Interviewer: What is the target?

Designer: Peptidase E from Owenweeksia hongkongensis, possibly just one domain of it.

Interviewer: The target sequence is MNTIIAILICLTTTVKHDFHTSITNAEYNPKTQSMEIAMKLFTDDLELTIKNKHEVILNLNSTSELPEADSLIYNYVIDNFSIQSGKKSVSPTFVGKEIENGITFIYLEIHSFPVAKELLVRNTVFFDTFDDQSNIVNIKLDGELESAFLKKGQETELVQF

Our starting minibinder, 63 residues long, is MSEEIEEEIFRFLQMIEGESPKTQYVMLNALMEKGGISEEELIDFLEDHGYDSYLDVLRENNQ

Where is the site?

Designer: It spans target strands carrying Thr21, Ile23, Lys40 and Phe42, a loop from His17 to Phe19, and helical Asp44 and Asp45. Structures and binding effects here are computed, not measured, and may be mistaken. Each step alters the working design, our best binder so far, and only improvements are kept.

Interviewer: Does E19Y help, hurt or make no difference?

Designer: It is predicted to hurt badly. The binder's loop residue Glu19 lies against target Ile23, hydrogen-bonds to Asn25 and forms a salt bridge with Lys40. Tyrosine cannot supply that charge pairing, which may be why no reliable binding arrangement emerges.

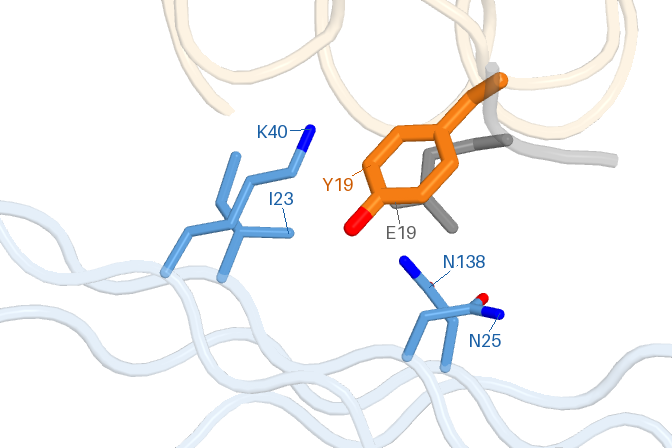
E19Y beside target Ile23, Asn25 and Lys40, with the old side chain gray, the new one orange and target residues blue. In every panel, a dashed line is a polar contact in that particular model; some don't hold up in repeat predictions, and the text doesn't count them.

Interviewer: How does E19R compare with the working design?

Designer: Predicted binding is far weaker, and the binder's placement is again uncertain. Arginine would bring a positive charge toward target Lys40. Both results suggest that the acid matters, so Glu19 stays.

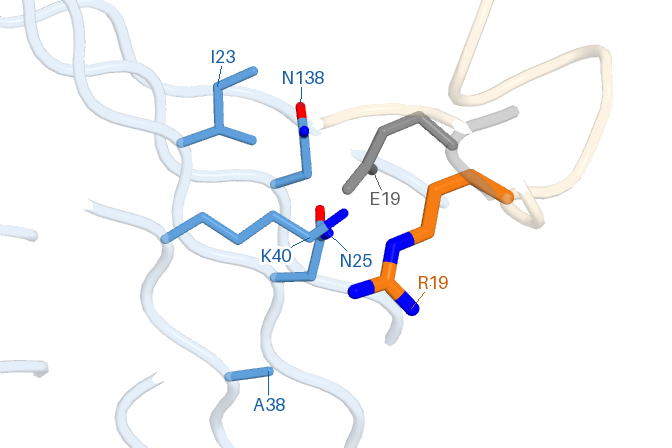
E19R with target Ile23, Asn25 and Lys40.

Interviewer: Is E4K favourable?

Designer: It is neutral in the prediction. Glu4, in the binder's first helix, only grazes target Thr14, and lysine finds no lasting partner. The position seems too peripheral for charge to matter.

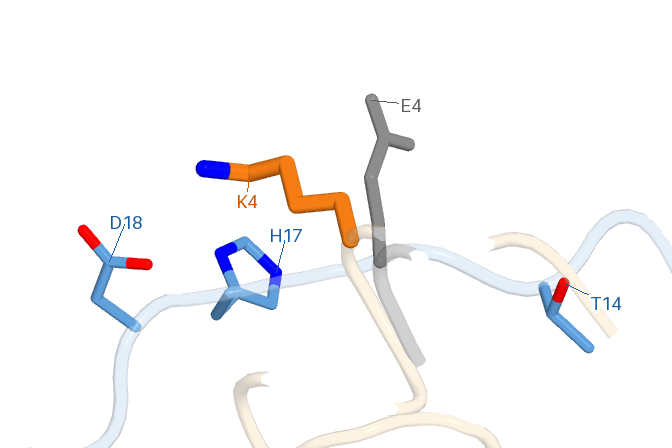
E4K near target Thr14, His17 and Asp18.

Interviewer: How would you rate F12L?

Designer: It helps predicted binding and becomes the working design. Either side chain on this first-helix position rests against target Phe19. With leucine, binder Glu8 gains a hydrogen bond to the Phe19 backbone, and Met27 reaches that residue too. Meanwhile Glu8, Met15 and Met27 lose touch with target His17, Ser22 and Ile23, respectively. A smaller hydrophobic side chain may let its neighbours settle around the ring.

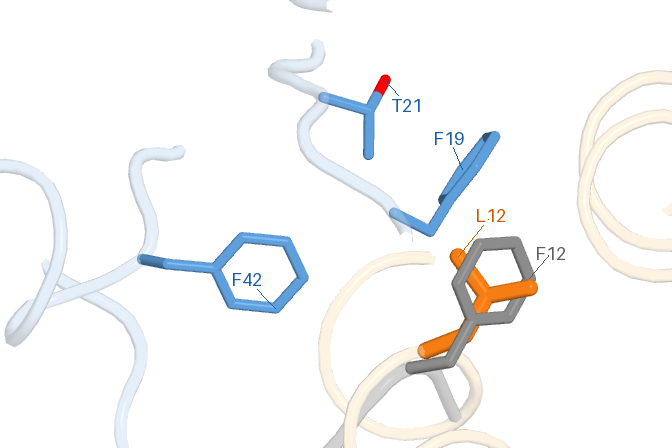
F12L with target Phe19, Thr21 and Phe42.

Interviewer: Describe binding with E8N, Q14R and L31F together.

Designer: It is expected to stay about the same. Asn8 trades hydrogen bonds to the backbone of target Asp18 and Phe19 for one to the His17 backbone, and removes an acid from beside Asp18. Arg14 stays against target Asn101 and Ile103, while second-helix Phe31 touches Phe19 as leucine does. Any individual effects could be cancelling.

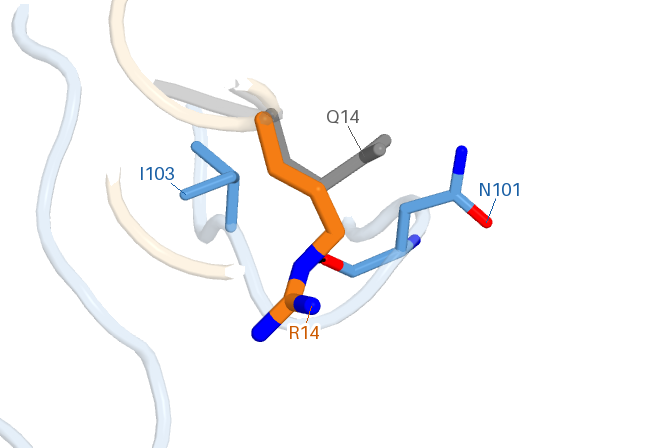
Q14R, one of this step's substitutions, with target Asn101 and Ile103.

Interviewer: Is Q14R favourable alone?

Designer: It is predicted to be neither favourable nor harmful. Glutamine hydrogen-bonds to target Asn101, arginine to that residue's backbone, and both lie against Ile103. Binder Glu8 loses its bond to the target's Phe19 backbone. Either long polar side chain appears to serve here.

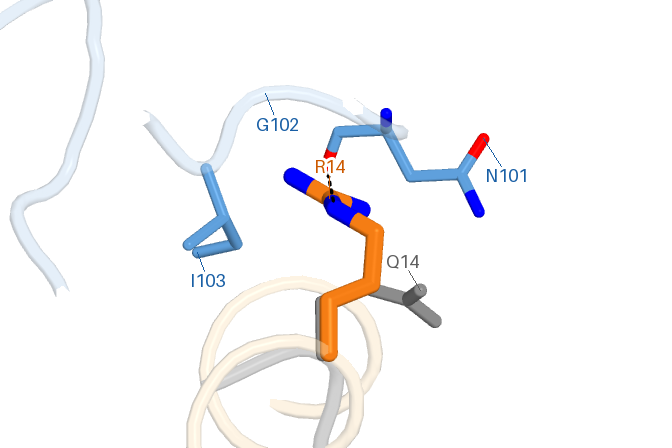
Q14R with target Asn101, Gly102 and Ile103.

Interviewer: What is your rating for M15N?

Designer: It hurts greatly in the model. First-helix Met15 nestles among target Thr21, Ile23, Lys40, Leu41, Phe42 and Ile103. Asparagine keeps the backbone hydrogen bond to Lys40 and adds a bond to Thr21, but loses side-chain packing with Lys40 and Leu41. Binder Met27 also gains target Ile23, and Lys34 bonds to Ser134. These gains apparently cannot offset a short polar group in a largely hydrophobic pocket.

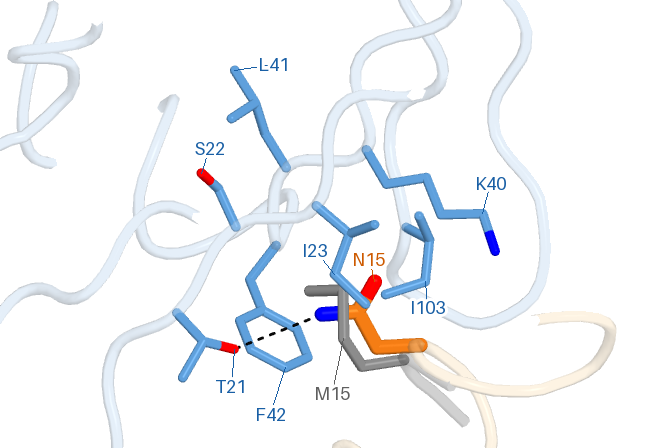
M15N among target Thr21, Ile23, Lys40, Leu41, Phe42 and Ile103.

Interviewer: How does a variant with E4S, E8D and L31F bind?

Designer: Much like the working design, by prediction. Ser4 touches target His17. Asp8 does too, keeping the bond to the Asp18 backbone and the nearby like charge, but losing the Phe19 bond. Phe31 stays against target Phe19, and binder Lys34 gains a salt bridge with Asp132. New contacts need not mean a net gain.

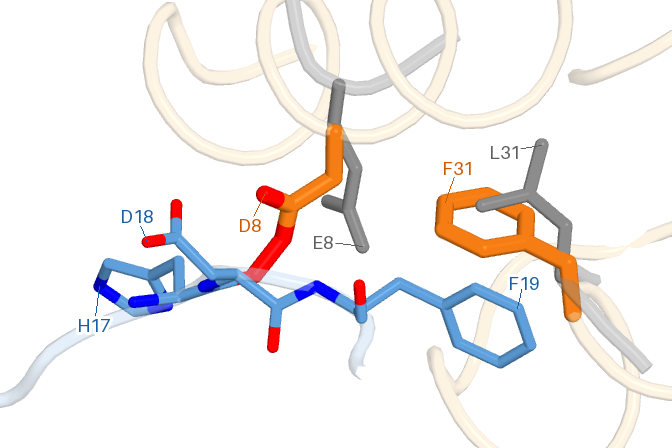
E8D and L31F with target His17, Asp18 and Phe19.

Interviewer: Would E8I be a favourable substitution?

Designer: It comes out neutral for predicted binding. Isoleucine gives up glutamate's hydrogen bonds and merely brushes the target loop from His17 to Phe19. Perhaps those bonds are worth little, or removing repulsion from Asp18 compensates.

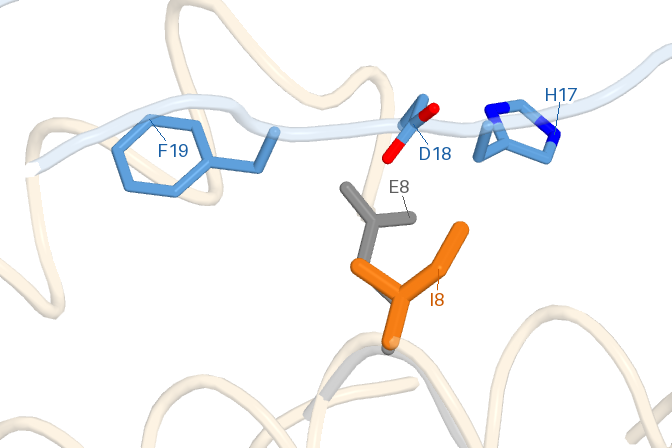
E8I beside target His17, Asp18 and Phe19.

Interviewer: Rate R11F, E19F and G35A together.

Designer: They are predicted to hurt severely, leaving no dependable model of the complex. First-helix Arg11 lies against target Phe42 and forms salt bridges with Asp44 and Asp45, while Gly35 has no steady partner. The phenylalanines remove the charges of both Arg11 and Glu19. Since replacing Glu19 alone is already so costly, we cannot apportion the damage.

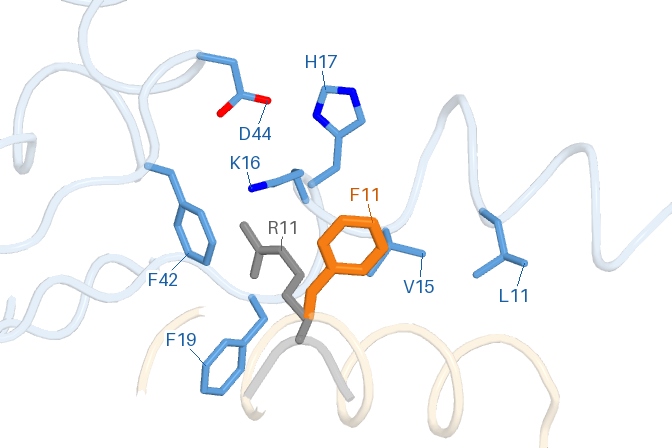
R11F with target His17, Phe19, Phe42 and Asp44.

Interviewer: How does M15H measure up?

Designer: Its computed binding is much weaker. Histidine retains the backbone bond to target Lys40 but loses Thr21 and Leu41. Binder Gln14 also leaves target Ile103, although Glu8 regains His17. As with asparagine, a more polar side chain seems a poor replacement for flexible, hydrophobic methionine.

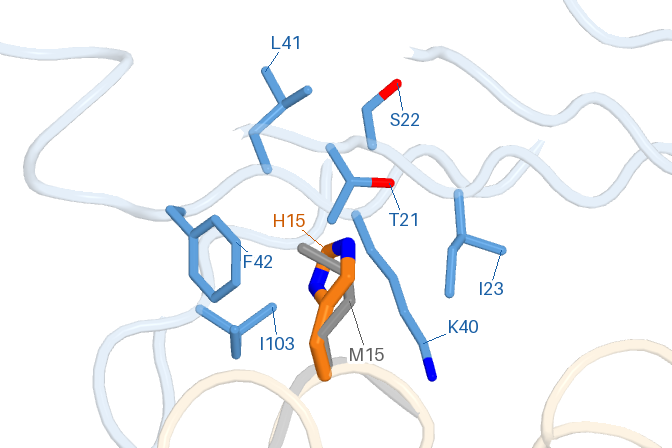
M15H among target Thr21, Ile23, Leu41, Phe42 and Ile103.

Interviewer: Is V26E favourable?

Designer: The prediction is neutral. Second-helix Val26 hardly reaches target Ile136 and Phe149, and glutamate makes no persistent contact, so there is probably little to lose. Binder Glu8 picks up packing and a hydrogen bond with target His17, without evident benefit.

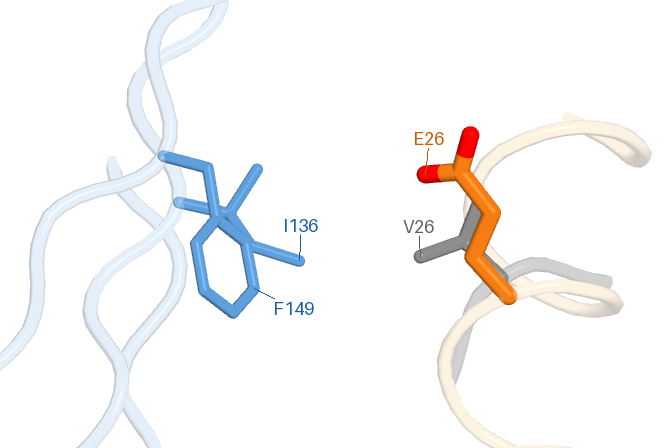
V26E near target Ile136 and Phe149.

Interviewer: Do I9V, L31F and N62S help or hurt?

Designer: Together they are predicted to do neither. Binder positions 9, in the first helix, and 62, in the tail, have no steady hold on the target before or after. Phe31 simply takes over leucine's contact with target Phe19.

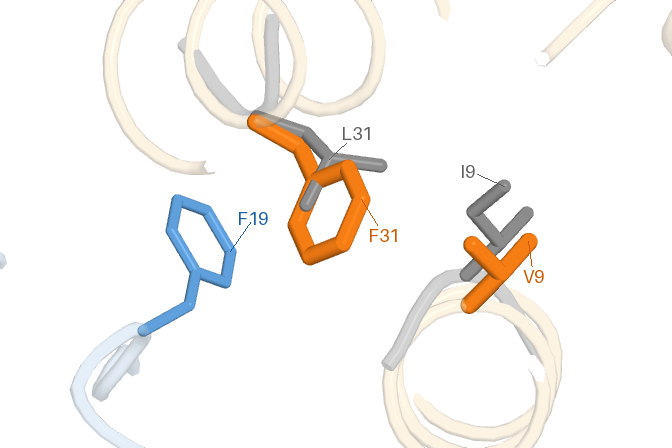
L31F and I9V with target Phe19.

Interviewer: Describe the L12V variant.

Designer: Its expected binding roughly matches the working design's. Valine still meets target Phe19, and binder Glu8 regains His17. Either compact hydrophobic side chain seems to fit, and we keep leucine.

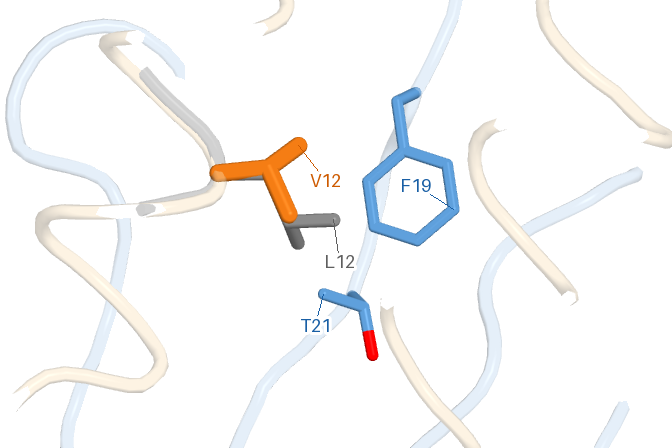
L12V with target Phe19 and Thr21.

Interviewer: Is the combination of Q14R, M27L and G35Y favourable?

Designer: Yes, it is predicted to be, and all three enter the working design. Second-helix Leu27 keeps methionine's contacts with target Phe19, Thr21 and Ile136 and adds Ile23. Arg14 bonds to the target's Asn101 backbone, while Tyr35 only skims Asp18 and Phe19. Binder Glu8 gains target His17, Thr23 gains Ile23, and Lys34 bonds to the Asp18 backbone. Leucine's fit on the hydrophobic strand surface is a plausible cause, given that Q14R alone is neutral, but no variant isolates it.

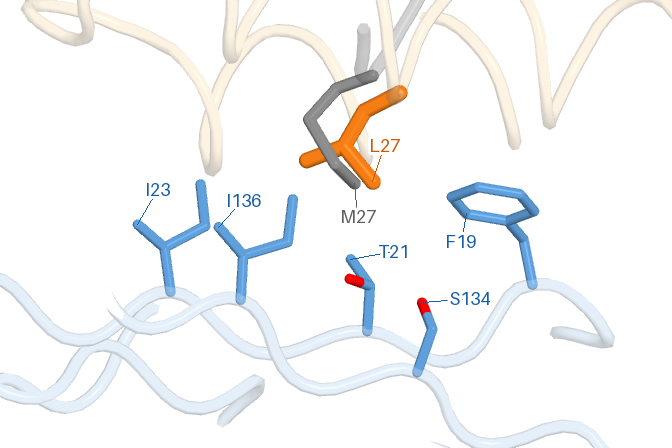
M27L with target Phe19, Thr21, Ile23 and Ile136.

Interviewer: How do you rate L31F alone on this background?

Designer: Neutral, as modelled. Both side chains meet target Phe19. Binder Tyr35 now settles against that ring and Val26 against target Phe149, yet the extra bulk brings no clear advantage, so Leu31 stays.

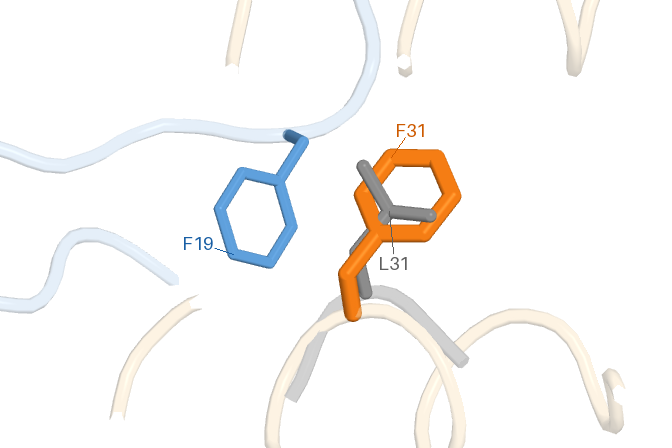
L31F beside target Phe19.

Interviewer: How does binding compare with E8D, L12F and A30P?

Designer: It is predicted to be far weaker. Asp8 loses glutamate's hydrogen bonds to the target loop. Phe12 and Pro30 still touch target Phe19, but binder Leu27 loses both Phe19 and Thr21. Proline may distort the second helix, and Phe12 undoes an earlier gain, though their effects cannot be separated.

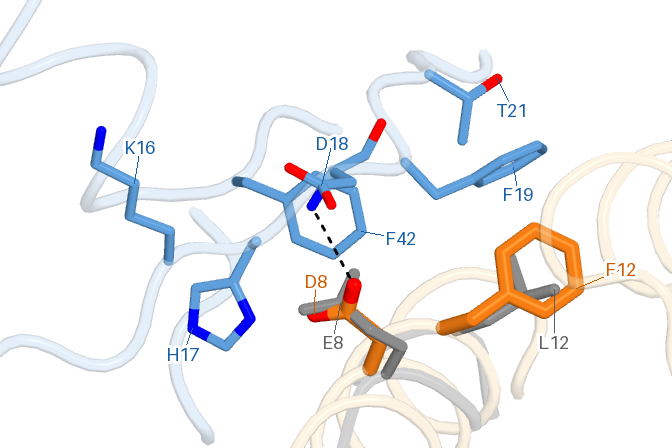
E8D and L12F with target His17, Asp18, Phe19 and Thr21.

Interviewer: Are E8Q, R11I and L12E favourable together?

Designer: No, the prediction is strongly unfavourable. Ile11 touches target His17 and Phe42 but forfeits arginine's salt bridges with Asp44 and Asp45 and its bond to the Phe19 backbone. Glu12 puts a charge against the Phe19 ring, and Gln8 keeps only the Asp18 backbone bond. Binder Arg14 and Thr23 lose target Ile103 and Ile23, respectively, while Val26 gains Phe149 and Tyr35 gains Asp18. Lost charge pairing and a poorly placed acid could both contribute.

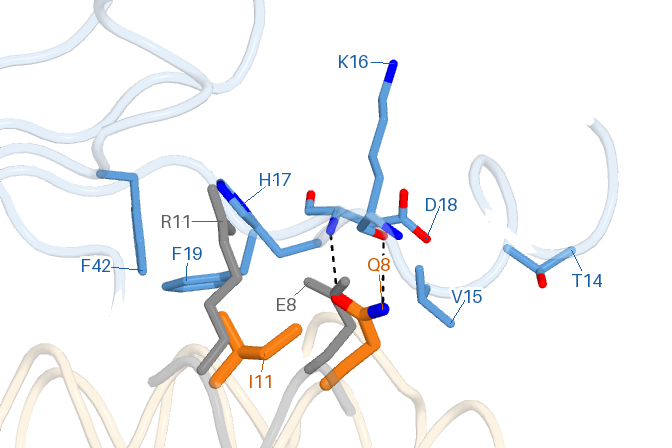
E8Q and R11I with target His17, Asp18, Phe19 and Phe42.

Interviewer: Which design is best overall?

Designer: The one carrying F12L, Q14R, M27L and G35Y, which has a confidently modelled interface and better predicted binding than the start.

Its sequence is MSEEIEEEIFRLLRMIEGESPKTQYVLLNALMEKYGISEEELIDFLEDHGYDSYLDVLRENNQ

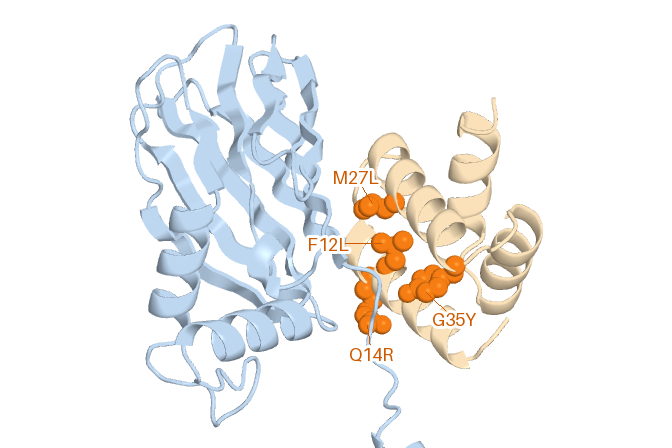
The final complex, with the target pale blue, the binder pale orange and side chains that differ from the start as orange spheres.

Interviewer: What does this target want from a binder?

Designer: The predictions most clearly favour Met15 in the pocket by target Ile23, Phe42 and Ile103, and acidic Glu19 facing target Lys40 and Asn25. They favour leucine or valine at binder position 12 against target Phe19, which binder Leu27, Ala30 and Leu31 also surround. Arg11 opposite target Asp44 and Asp45 looks worth keeping, although, like Leu27, it is never tested alone. Binder positions 4, 8, 14, 26 and 31 tolerate some variety.

Avoid polar replacements at position 15 and aromatic or positive ones at 19. On evidence from combined substitutions only, also be wary of removing the charge at 11, adding an acid at 12 or putting proline at 30.